Student: What are we starting from?

The target, a sensory box histidine kinase from the Pseudomonas syringae group: MRLHLAGQDREIAQHIDALRESEHQFRTLADNMSQLAWTASPRGQAHWYNERWYAYTGTSLEAMKVLGWRSLLHPEHRERVLARLQYCFSTGSIWEDTFPLRGKDGVFNWFLSRALPMRDAQGHITHWHSYRHYGSGQR

The starting design, a 79-residue minibinder: MTTEEKLIKRMEELEKQVAKLGFTPGIPLYDIYKSSKSPVEFHDKITAQVKNLDNKELKRLVYKEAFELAVLFYKAQNE

Predicted complex (target, then binder):
């Protein structure tokens, strides 16, 4: 019993360390890529945004936790984008879409966005990495 | 000045700016404020007032200000 429990504790700790390293690598790359980026829980609740996101949107982490990035979606595209994103979260599929996102001045610019599921050794989604760049969707 | 006072003052300023842009009868911001239960609802009700209008300048103003007002709404609820 105790050896079995101790083995489970070590395995859990190893998984936590791997997840933290993967998330750190993503954040480092996103900061270097000049992209708007966020990470999210398996259910899609964003918990980190990069500095470029805040510079473009004119928001803060508190505002994002309160209103969500959904509030920055253009009203004419919001339902479509969220429905497709929710489908991808529920199925574990890579999400890719183009849509207008509000900047700090109230102007919407088109972005090509992707969200990728990150998985543990058992194949369970542990978090999502999402990033955006000014997209050909403006066309 | 309390957060609620900041919120009301900013709502009044938006009403003036909307009127200056010729949108009548204006946005019923105080009624929306009273009827809203959450910051997201407050934001969405404000933006709904203009989303179908053909006036880009008005939309930019309202989309920008609705987000700021909703943040103040949240803060006022938690003070």
């Amino acid at each position: 019993m105790r050896l079995h429990l101790a083995g489970q504790d070590r395995e859990i700790a190893q998984h936590i360390d791997a997840l933290r390293e993967s998330e750190h690598q993503f954040r480092t790359l996103a900061d270097n890529m000049s992209q708007l980026a966020w990470t999210a829980s398996p259910r899609g609740q964003a918990h980190w945004y990069n500095e470029r996101w805040y510079a473009y949107t004119g928001t803060s982490l508190e505002a994002m936790k309160v209103l969500g990035w959904r509030s920055l979606l253009h009203p004419e595209h919001r339902e479509r984008v969220l429905a497709r994103l929710q489908y991808c979260f529920s199925t574990g599929s890579i999400w890719e879409d183009t849509f207008p996102l509000r900047g700090k001045d109230g102007v919407f610019n088109w972005f090509l966005s992707r969200a990728l599921p990150m998985r543990d050794a058992q194949g369970h989604i542990t978090h999502w990495h999402s990033y955006r760049h000014y997209g050909s969707g403006q066309r | 000045m309390t957060t609620e006072e900041k919120l009301i003052k900013r709502m009044e300023e938006l009403e003036k700016q909307v009127a200056k842009l010729g949108f009548t009868p204006g946005i019923p911001l105080y009624d929306i404020y009273k009827s809203s239960k959450s910051p997201v609802e407050f934001h969405d009700k404000i933006t709904a007032q203009v989303k179908n209008l053909d006036n880009k300048e008005l939309k930019r103003l309202v989309y920008k200000e609705a987000f700021e007002l909703a943040v103040l709404f949240y803060k006022a609820q938690n003070e």

How does it sit?

Tutor: Every structure and binding outcome here is a computer prediction, not a measurement. The binder uses its third and fourth helices. Its Pro39, Val40, Ala70 and Tyr74 gather around the target's Val66 and Leu67, while its Asp44 forms salt bridges with the target's Arg70 and Arg78. Binder Phe67 lies among target residues including Thr59, Leu67 and Arg102.

Student: What happens with Lys51Arg and Tyr63Phe together?

Tutor: Predicted binding is essentially unchanged. Loop residue 51 gives up its faint contact with the target's Pro75 and Glu76, and ring 63 moves from Pro75 and Phe108 to Arg102, Asp105 and Gly106. The binder shifts, trading Asp44's salt bridges for contacts elsewhere. The starting design remains the template.

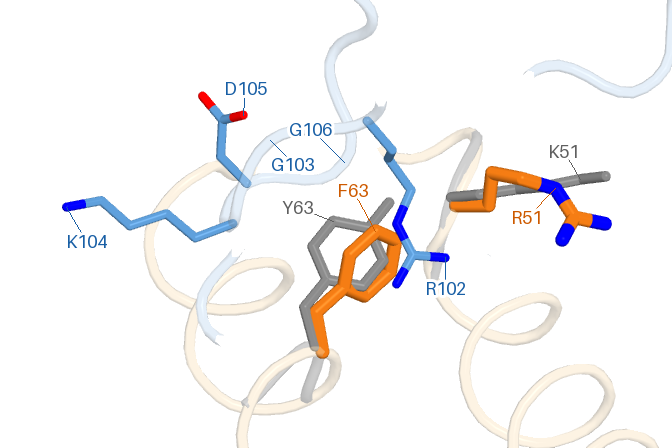
Tyr63Phe and Lys51Arg with target residues Arg102 to Gly106, the old binder overlaid on the new pose (old side chains gray, new orange, target blue). Here and below, any dashes link polar atoms that lie close in one sampled model; the description keeps to bonds found in a majority of the models.

Student: And Arg60Gln?

Tutor: The predicted effect is neutral, so the template stays. In helix 4, arginine touches the target's Gly106 and Val107, whereas glutamine finds no steady partner. Those contacts seem dispensable in this pose.

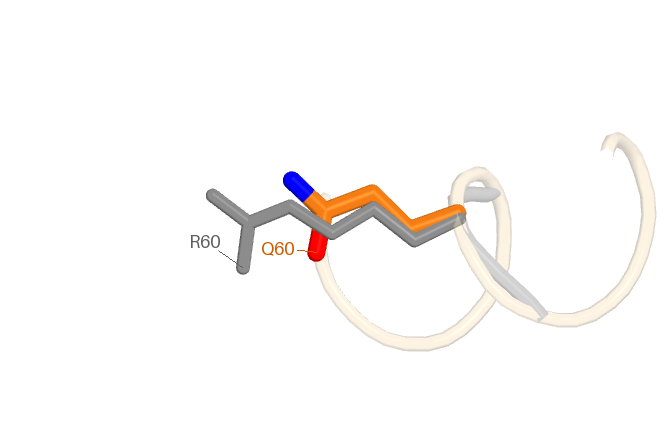
Arg60Gln, with the old binder overlaid on the new pose.

Student: What about Tyr63Val?

Tutor: It is expected to be a much weaker binder and is dropped. No reliable placement on the target emerges. Short, branched valine probably cannot replace the ring lying against the target's Pro75 and Phe108.

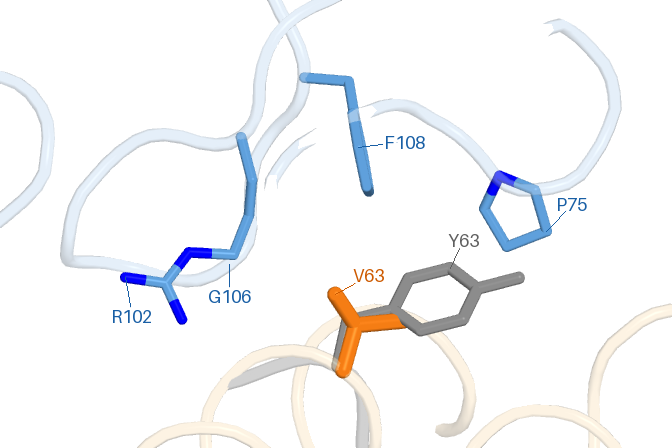
Tyr63Val overlaid on the earlier pose, with target Pro75, Arg102, Gly106 and Phe108.

Student: How does Lys51Phe fare?

Tutor: Predicted binding is greatly improved, making this the new template. Where lysine only grazes the target, phenylalanine nestles against its His74, Pro75 and Phe108. This cluster of rings plausibly suits an aromatic side chain better than a flexible, charged one. The pose shifts too, leaving binder Tyr63 against the target's Arg102, Asp105 and Gly106.

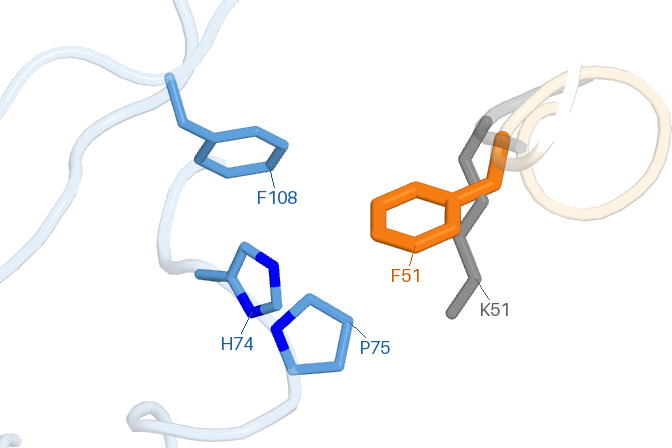
Lys51Phe with target His74, Pro75 and Phe108, the old binder overlaid on the new pose.

Student: What does Arg60Lys do?

Tutor: It is predicted to impair binding and is not kept. Residue 60 leaves the target's like-charged Lys104 for Asp105, which looks favorable and so doesn't explain the result. Binder Lys56 does lose contact with the target's Val107, which may contribute.

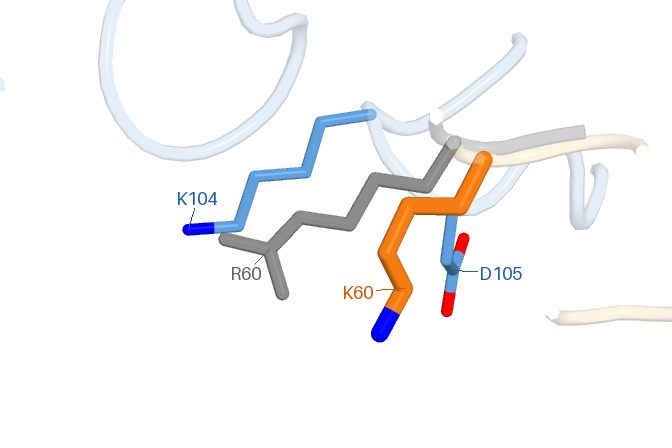
Arg60Lys with target Lys104 and Asp105.

Student: And Tyr63Phe by itself?

Tutor: Predicted binding is sharply reduced, so tyrosine stays. The ring keeps the target's Arg102 and Gly106 but loses Asp105. The hydroxyl may suit this polar loop, though its value seems to depend on context: removing it alongside Lys51Arg makes little predicted difference to the starting design.

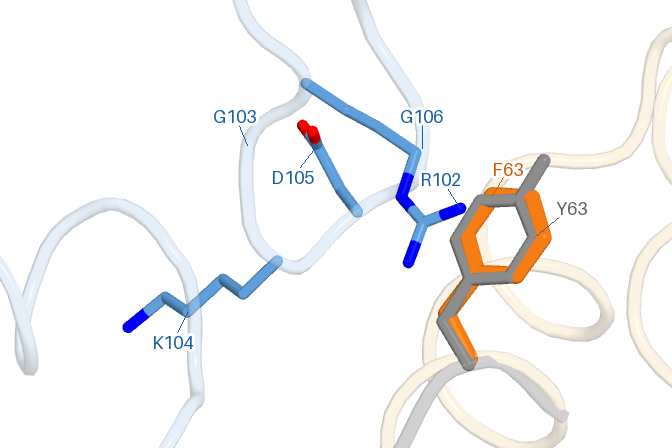
Tyr63Phe with target residues Arg102 to Gly106.

Student: What about Val50Phe with Leu53Asp?

Tutor: The predicted effect is negative, and neither is kept. Position 50, in helix 3, and position 53, in the following loop, lack steady target contacts before and after. Binder Arg60 moves off the target's Lys104, but that offers no clear explanation.

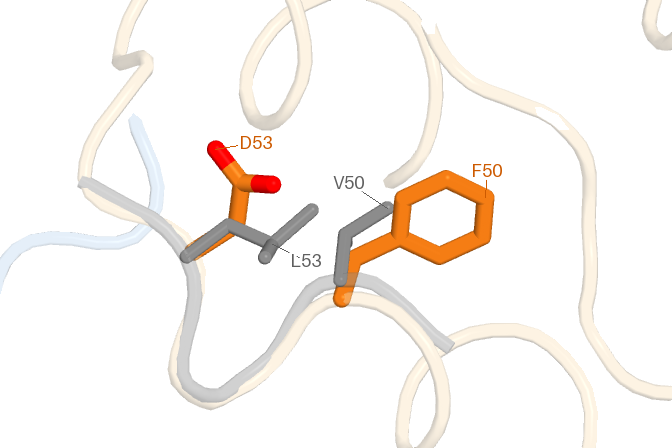
Val50Phe and Leu53Asp, with no target residue close enough to show.

Student: And Tyr74Ser?

Tutor: Predicted binding is about the same, and the template stands. Serine still touches the target's Val66, so this helix 4 position apparently needs no large ring, even though binder Phe51 slips away from the target's His74.

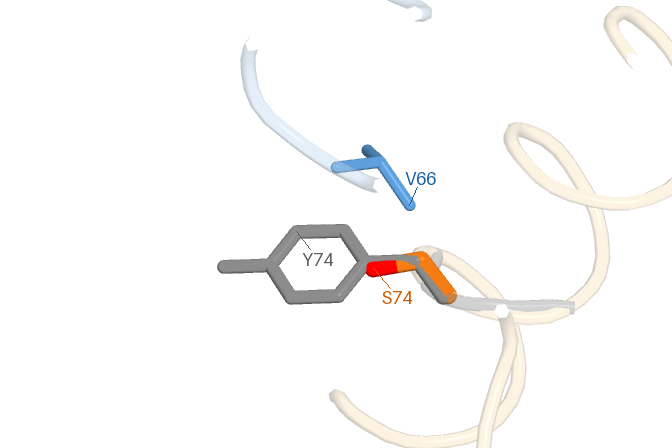
Tyr74Ser with target Val66.

Student: What does Leu53Asp do alone?

Tutor: It leaves predicted binding unchanged and is not adopted. Neither side chain holds a target contact. That implicates Val50Phe in the earlier pair, alone or in combination, perhaps through crowding within the binder.

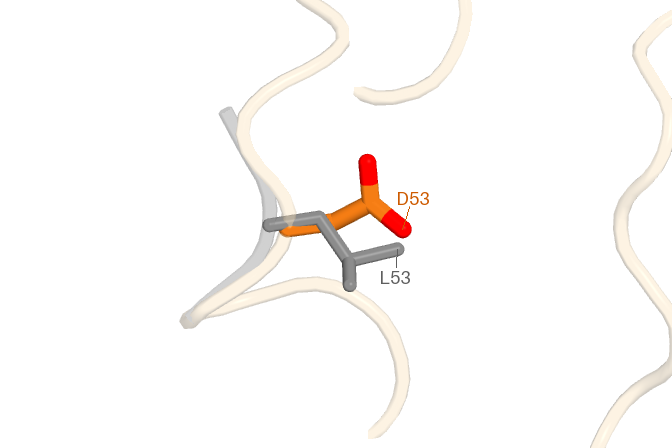
Leu53Asp, with no target residue close enough to show.

Student: How about Arg60Lys with Phe67Met?

Tutor: This candidate is expected to be a stronger binder and becomes the template, with both edits. Lys60 again meets the target's Asp105. Met67 keeps the target's Thr59 and Leu67 while releasing Gly58 and Ala63, and binder His43 regains the target's Ser71. Since Arg60Lys alone is unfavorable, methionine probably supplies the gain, at least in this pairing. Its flexible, nonpolar chain may fit more easily than a rigid ring.

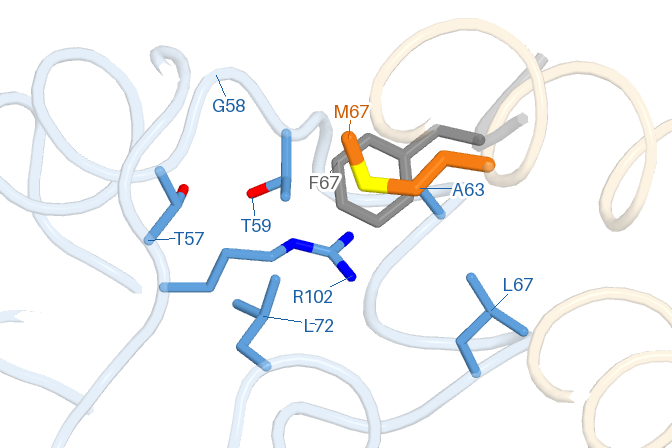
Phe67Met with target residues including Thr59, Ala63, Leu67 and Arg102.

Student: What happens with Pro39Leu?

Tutor: It is predicted to impair binding severely, so proline stays. Leucine reaches the target's Leu67 as well as Val66, but binder Val40 loses that same Leu67, and His43 loses its hydrogen bond to the target's Arg102. Extra bulk in helix 3 may displace its neighbors.

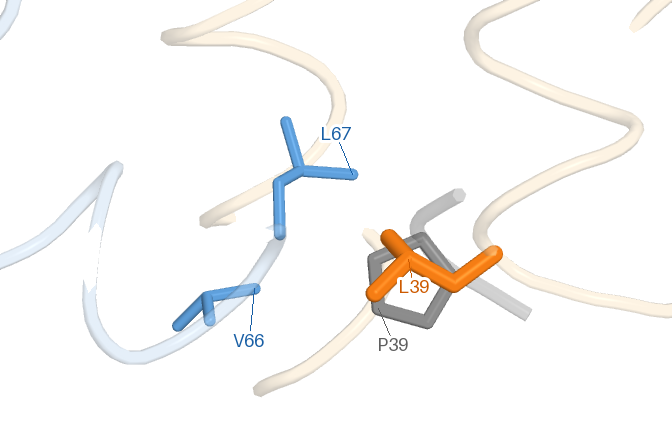
Pro39Leu with target Val66 and Leu67.

Student: And Pro39Glu with Tyr74Asp?

Tutor: The predicted effect is strongly negative, and both are discarded. Each still touches the target's Val66, while binder Val40 again loses Leu67. Carboxylates likely suit this nonpolar patch poorly, but the two edits' shares cannot be separated.

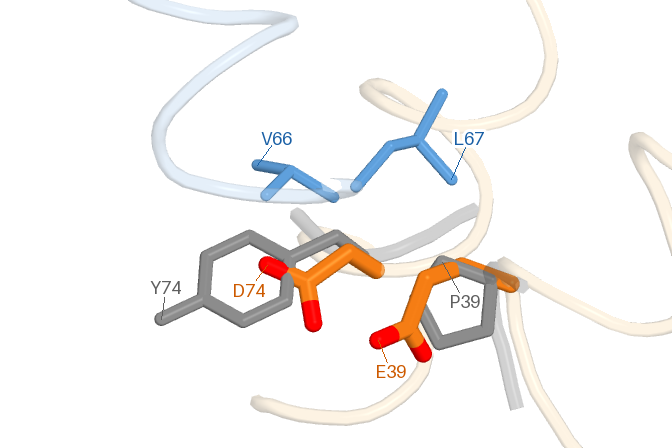
Pro39Glu and Tyr74Asp with target Val66 and Leu67.

Student: What about Asp44Asn?

Tutor: Predicted binding is reduced, so aspartate stays. The salt bridges to the target's Arg70 and Arg78 give way to a glancing contact with Arg78. Asparagine is similar in size but neutral, suggesting that charge is what counts.

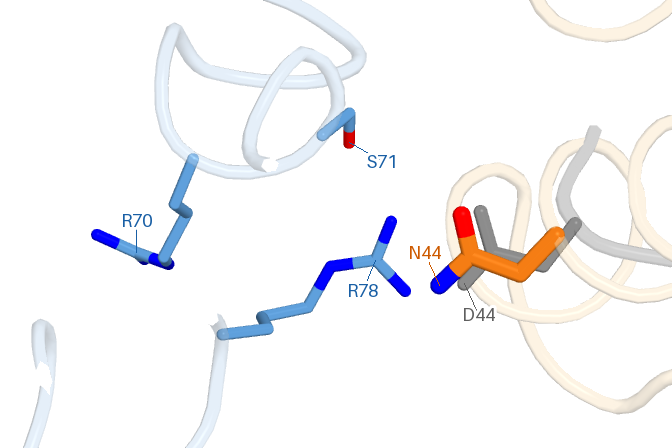
Asp44Asn with target Arg70, Ser71 and Arg78.

Student: How does Pro39Tyr fare?

Tutor: Expect a far weaker binder, leaving the template as it is. Residue 39 moves from the target's Val66 to Leu67, which binder Val40 and His43 both lose, and Lys60 parts from the target's Asp105. Each replacement here disturbs Val40, so proline's compactness or backbone rigidity may be needed.

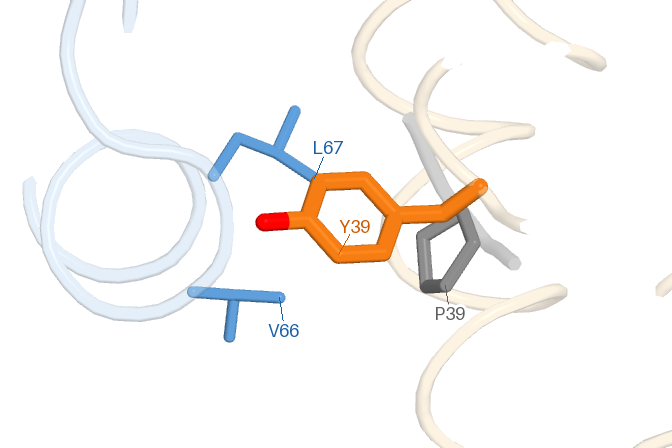
Pro39Tyr with target Val66 and Leu67.

Student: And Ala70Gln?

Tutor: Predicted binding falls steeply, and alanine stays. Glutamine keeps the target's Leu67 and adds a hydrogen bond to Ser71, but binder Pro39, Val40 and His43 lose their hold on Val66 or Leu67. The longer side chain on helix 4 seems to crowd out helix 3.

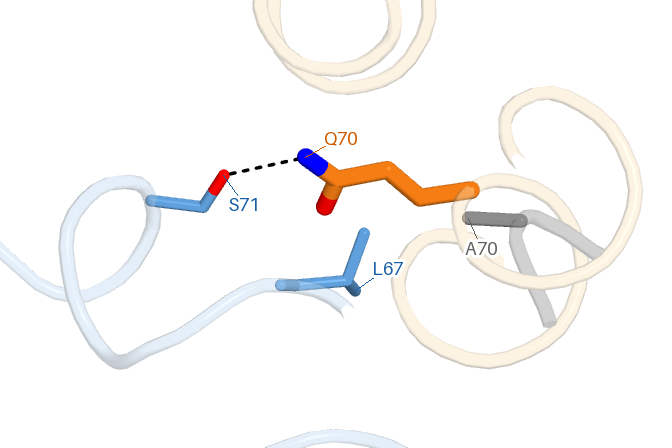
Ala70Gln with target Leu67 and Ser71.

Student: What do Phe23Tyr and Ala48Asp do together?

Tutor: Their predicted effect is negligible, and neither is carried forward. Loop position 23 and helix 3 position 48 have no lasting target contact in either form.

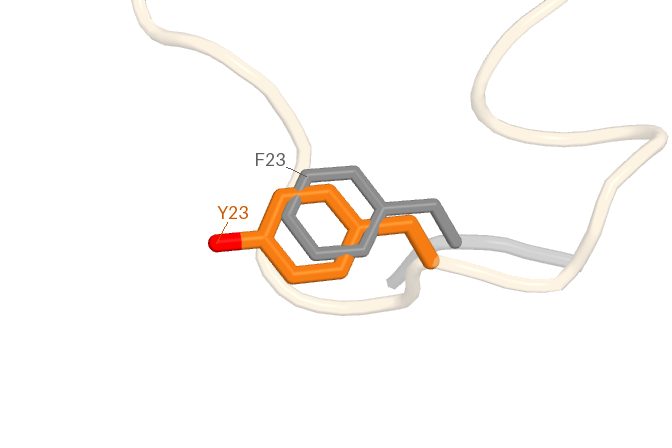
Phe23Tyr, with no target residue close enough to show.

Student: What about His43Tyr with Phe51Tyr?

Tutor: The pair is predicted to impair binding and is set aside. Tyr43 keeps histidine's partners, including the hydrogen bond to the target's Arg102. Tyr51 stays against Pro75 and Phe108 and now hydrogen-bonds to His74. Binder Met67, however, loses the target's Leu67 as it gains Gly58 and Ala63. That rearrangement may be the cost, but neither edit can be singled out.

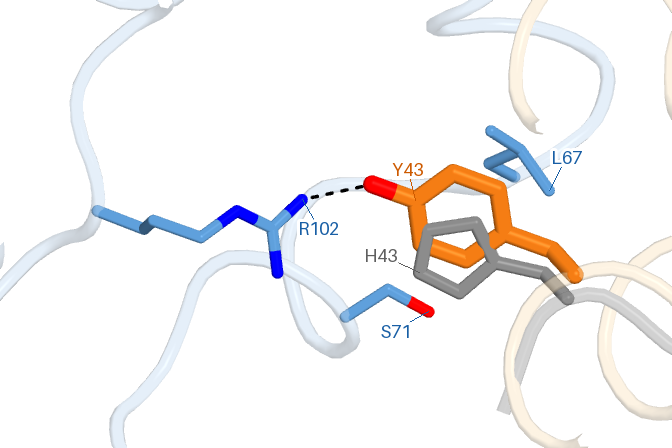
His43Tyr with target Leu67, Ser71 and Arg102.

Student: And Lys60Asn?

Tutor: It is expected to be a weaker binder, so lysine stays. Asparagine still touches the target's Asp105 but offers no opposite charge, which may matter in this template.

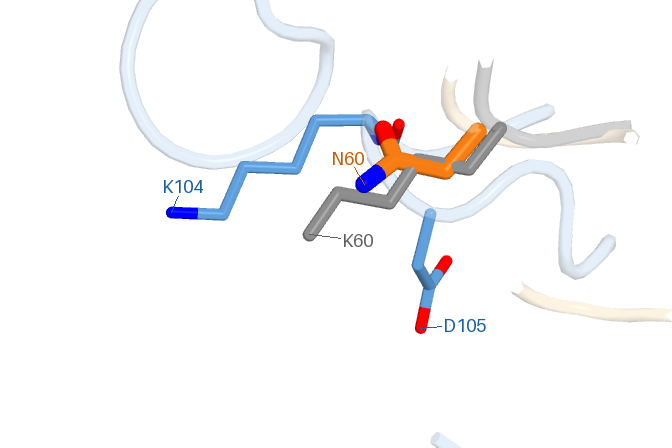
Lys60Asn with target Lys104 and Asp105.

Student: Which design comes out best overall?

Tutor: The one carrying Lys51Phe, Arg60Lys and Phe67Met. Its interface is confidently modelled, and its predicted binding is far better than the starting design's.

Its sequence: MTTEEKLIKRMEELEKQVAKLGFTPGIPLYDIYKSSKSPVEFHDKITAQVFNLDNKELKKLVYKEAMELAVLFYKAQNE

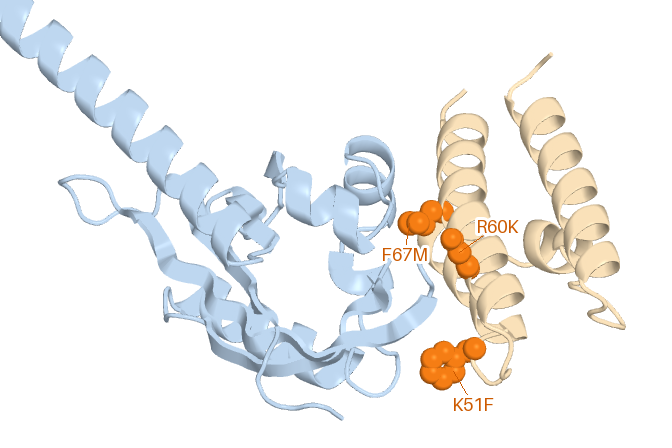
The final complex, with the target pale blue, the binder pale orange and the changed side chains as orange spheres.

Student: So what does this target want from a binder?

Tutor: The predictions favor phenylalanine at binder position 51, against the target's His74, Pro75 and Phe108, and tyrosine at 63, beside its Arg102 and Gly106. Around the target's Val66 and Leu67, they favor compact Pro39 and Ala70, leaving room for Val40 and His43, with flexible, nonpolar Met67 alongside.

They also favor a negative charge at 44, facing the target's Arg70 and Arg78, and, when Met67 is present, lysine at 60 near its Asp105. Binder Lys75 pairs with the target's Glu62, though its contribution is untested, and position 74 tolerates serine in an earlier template.

They disfavor shrinking Tyr63, neutralizing Asp44, enlarging 39 or 70, and probably placing acids against the target's Val66. A new contact is expected to help little if it dislodges those already there.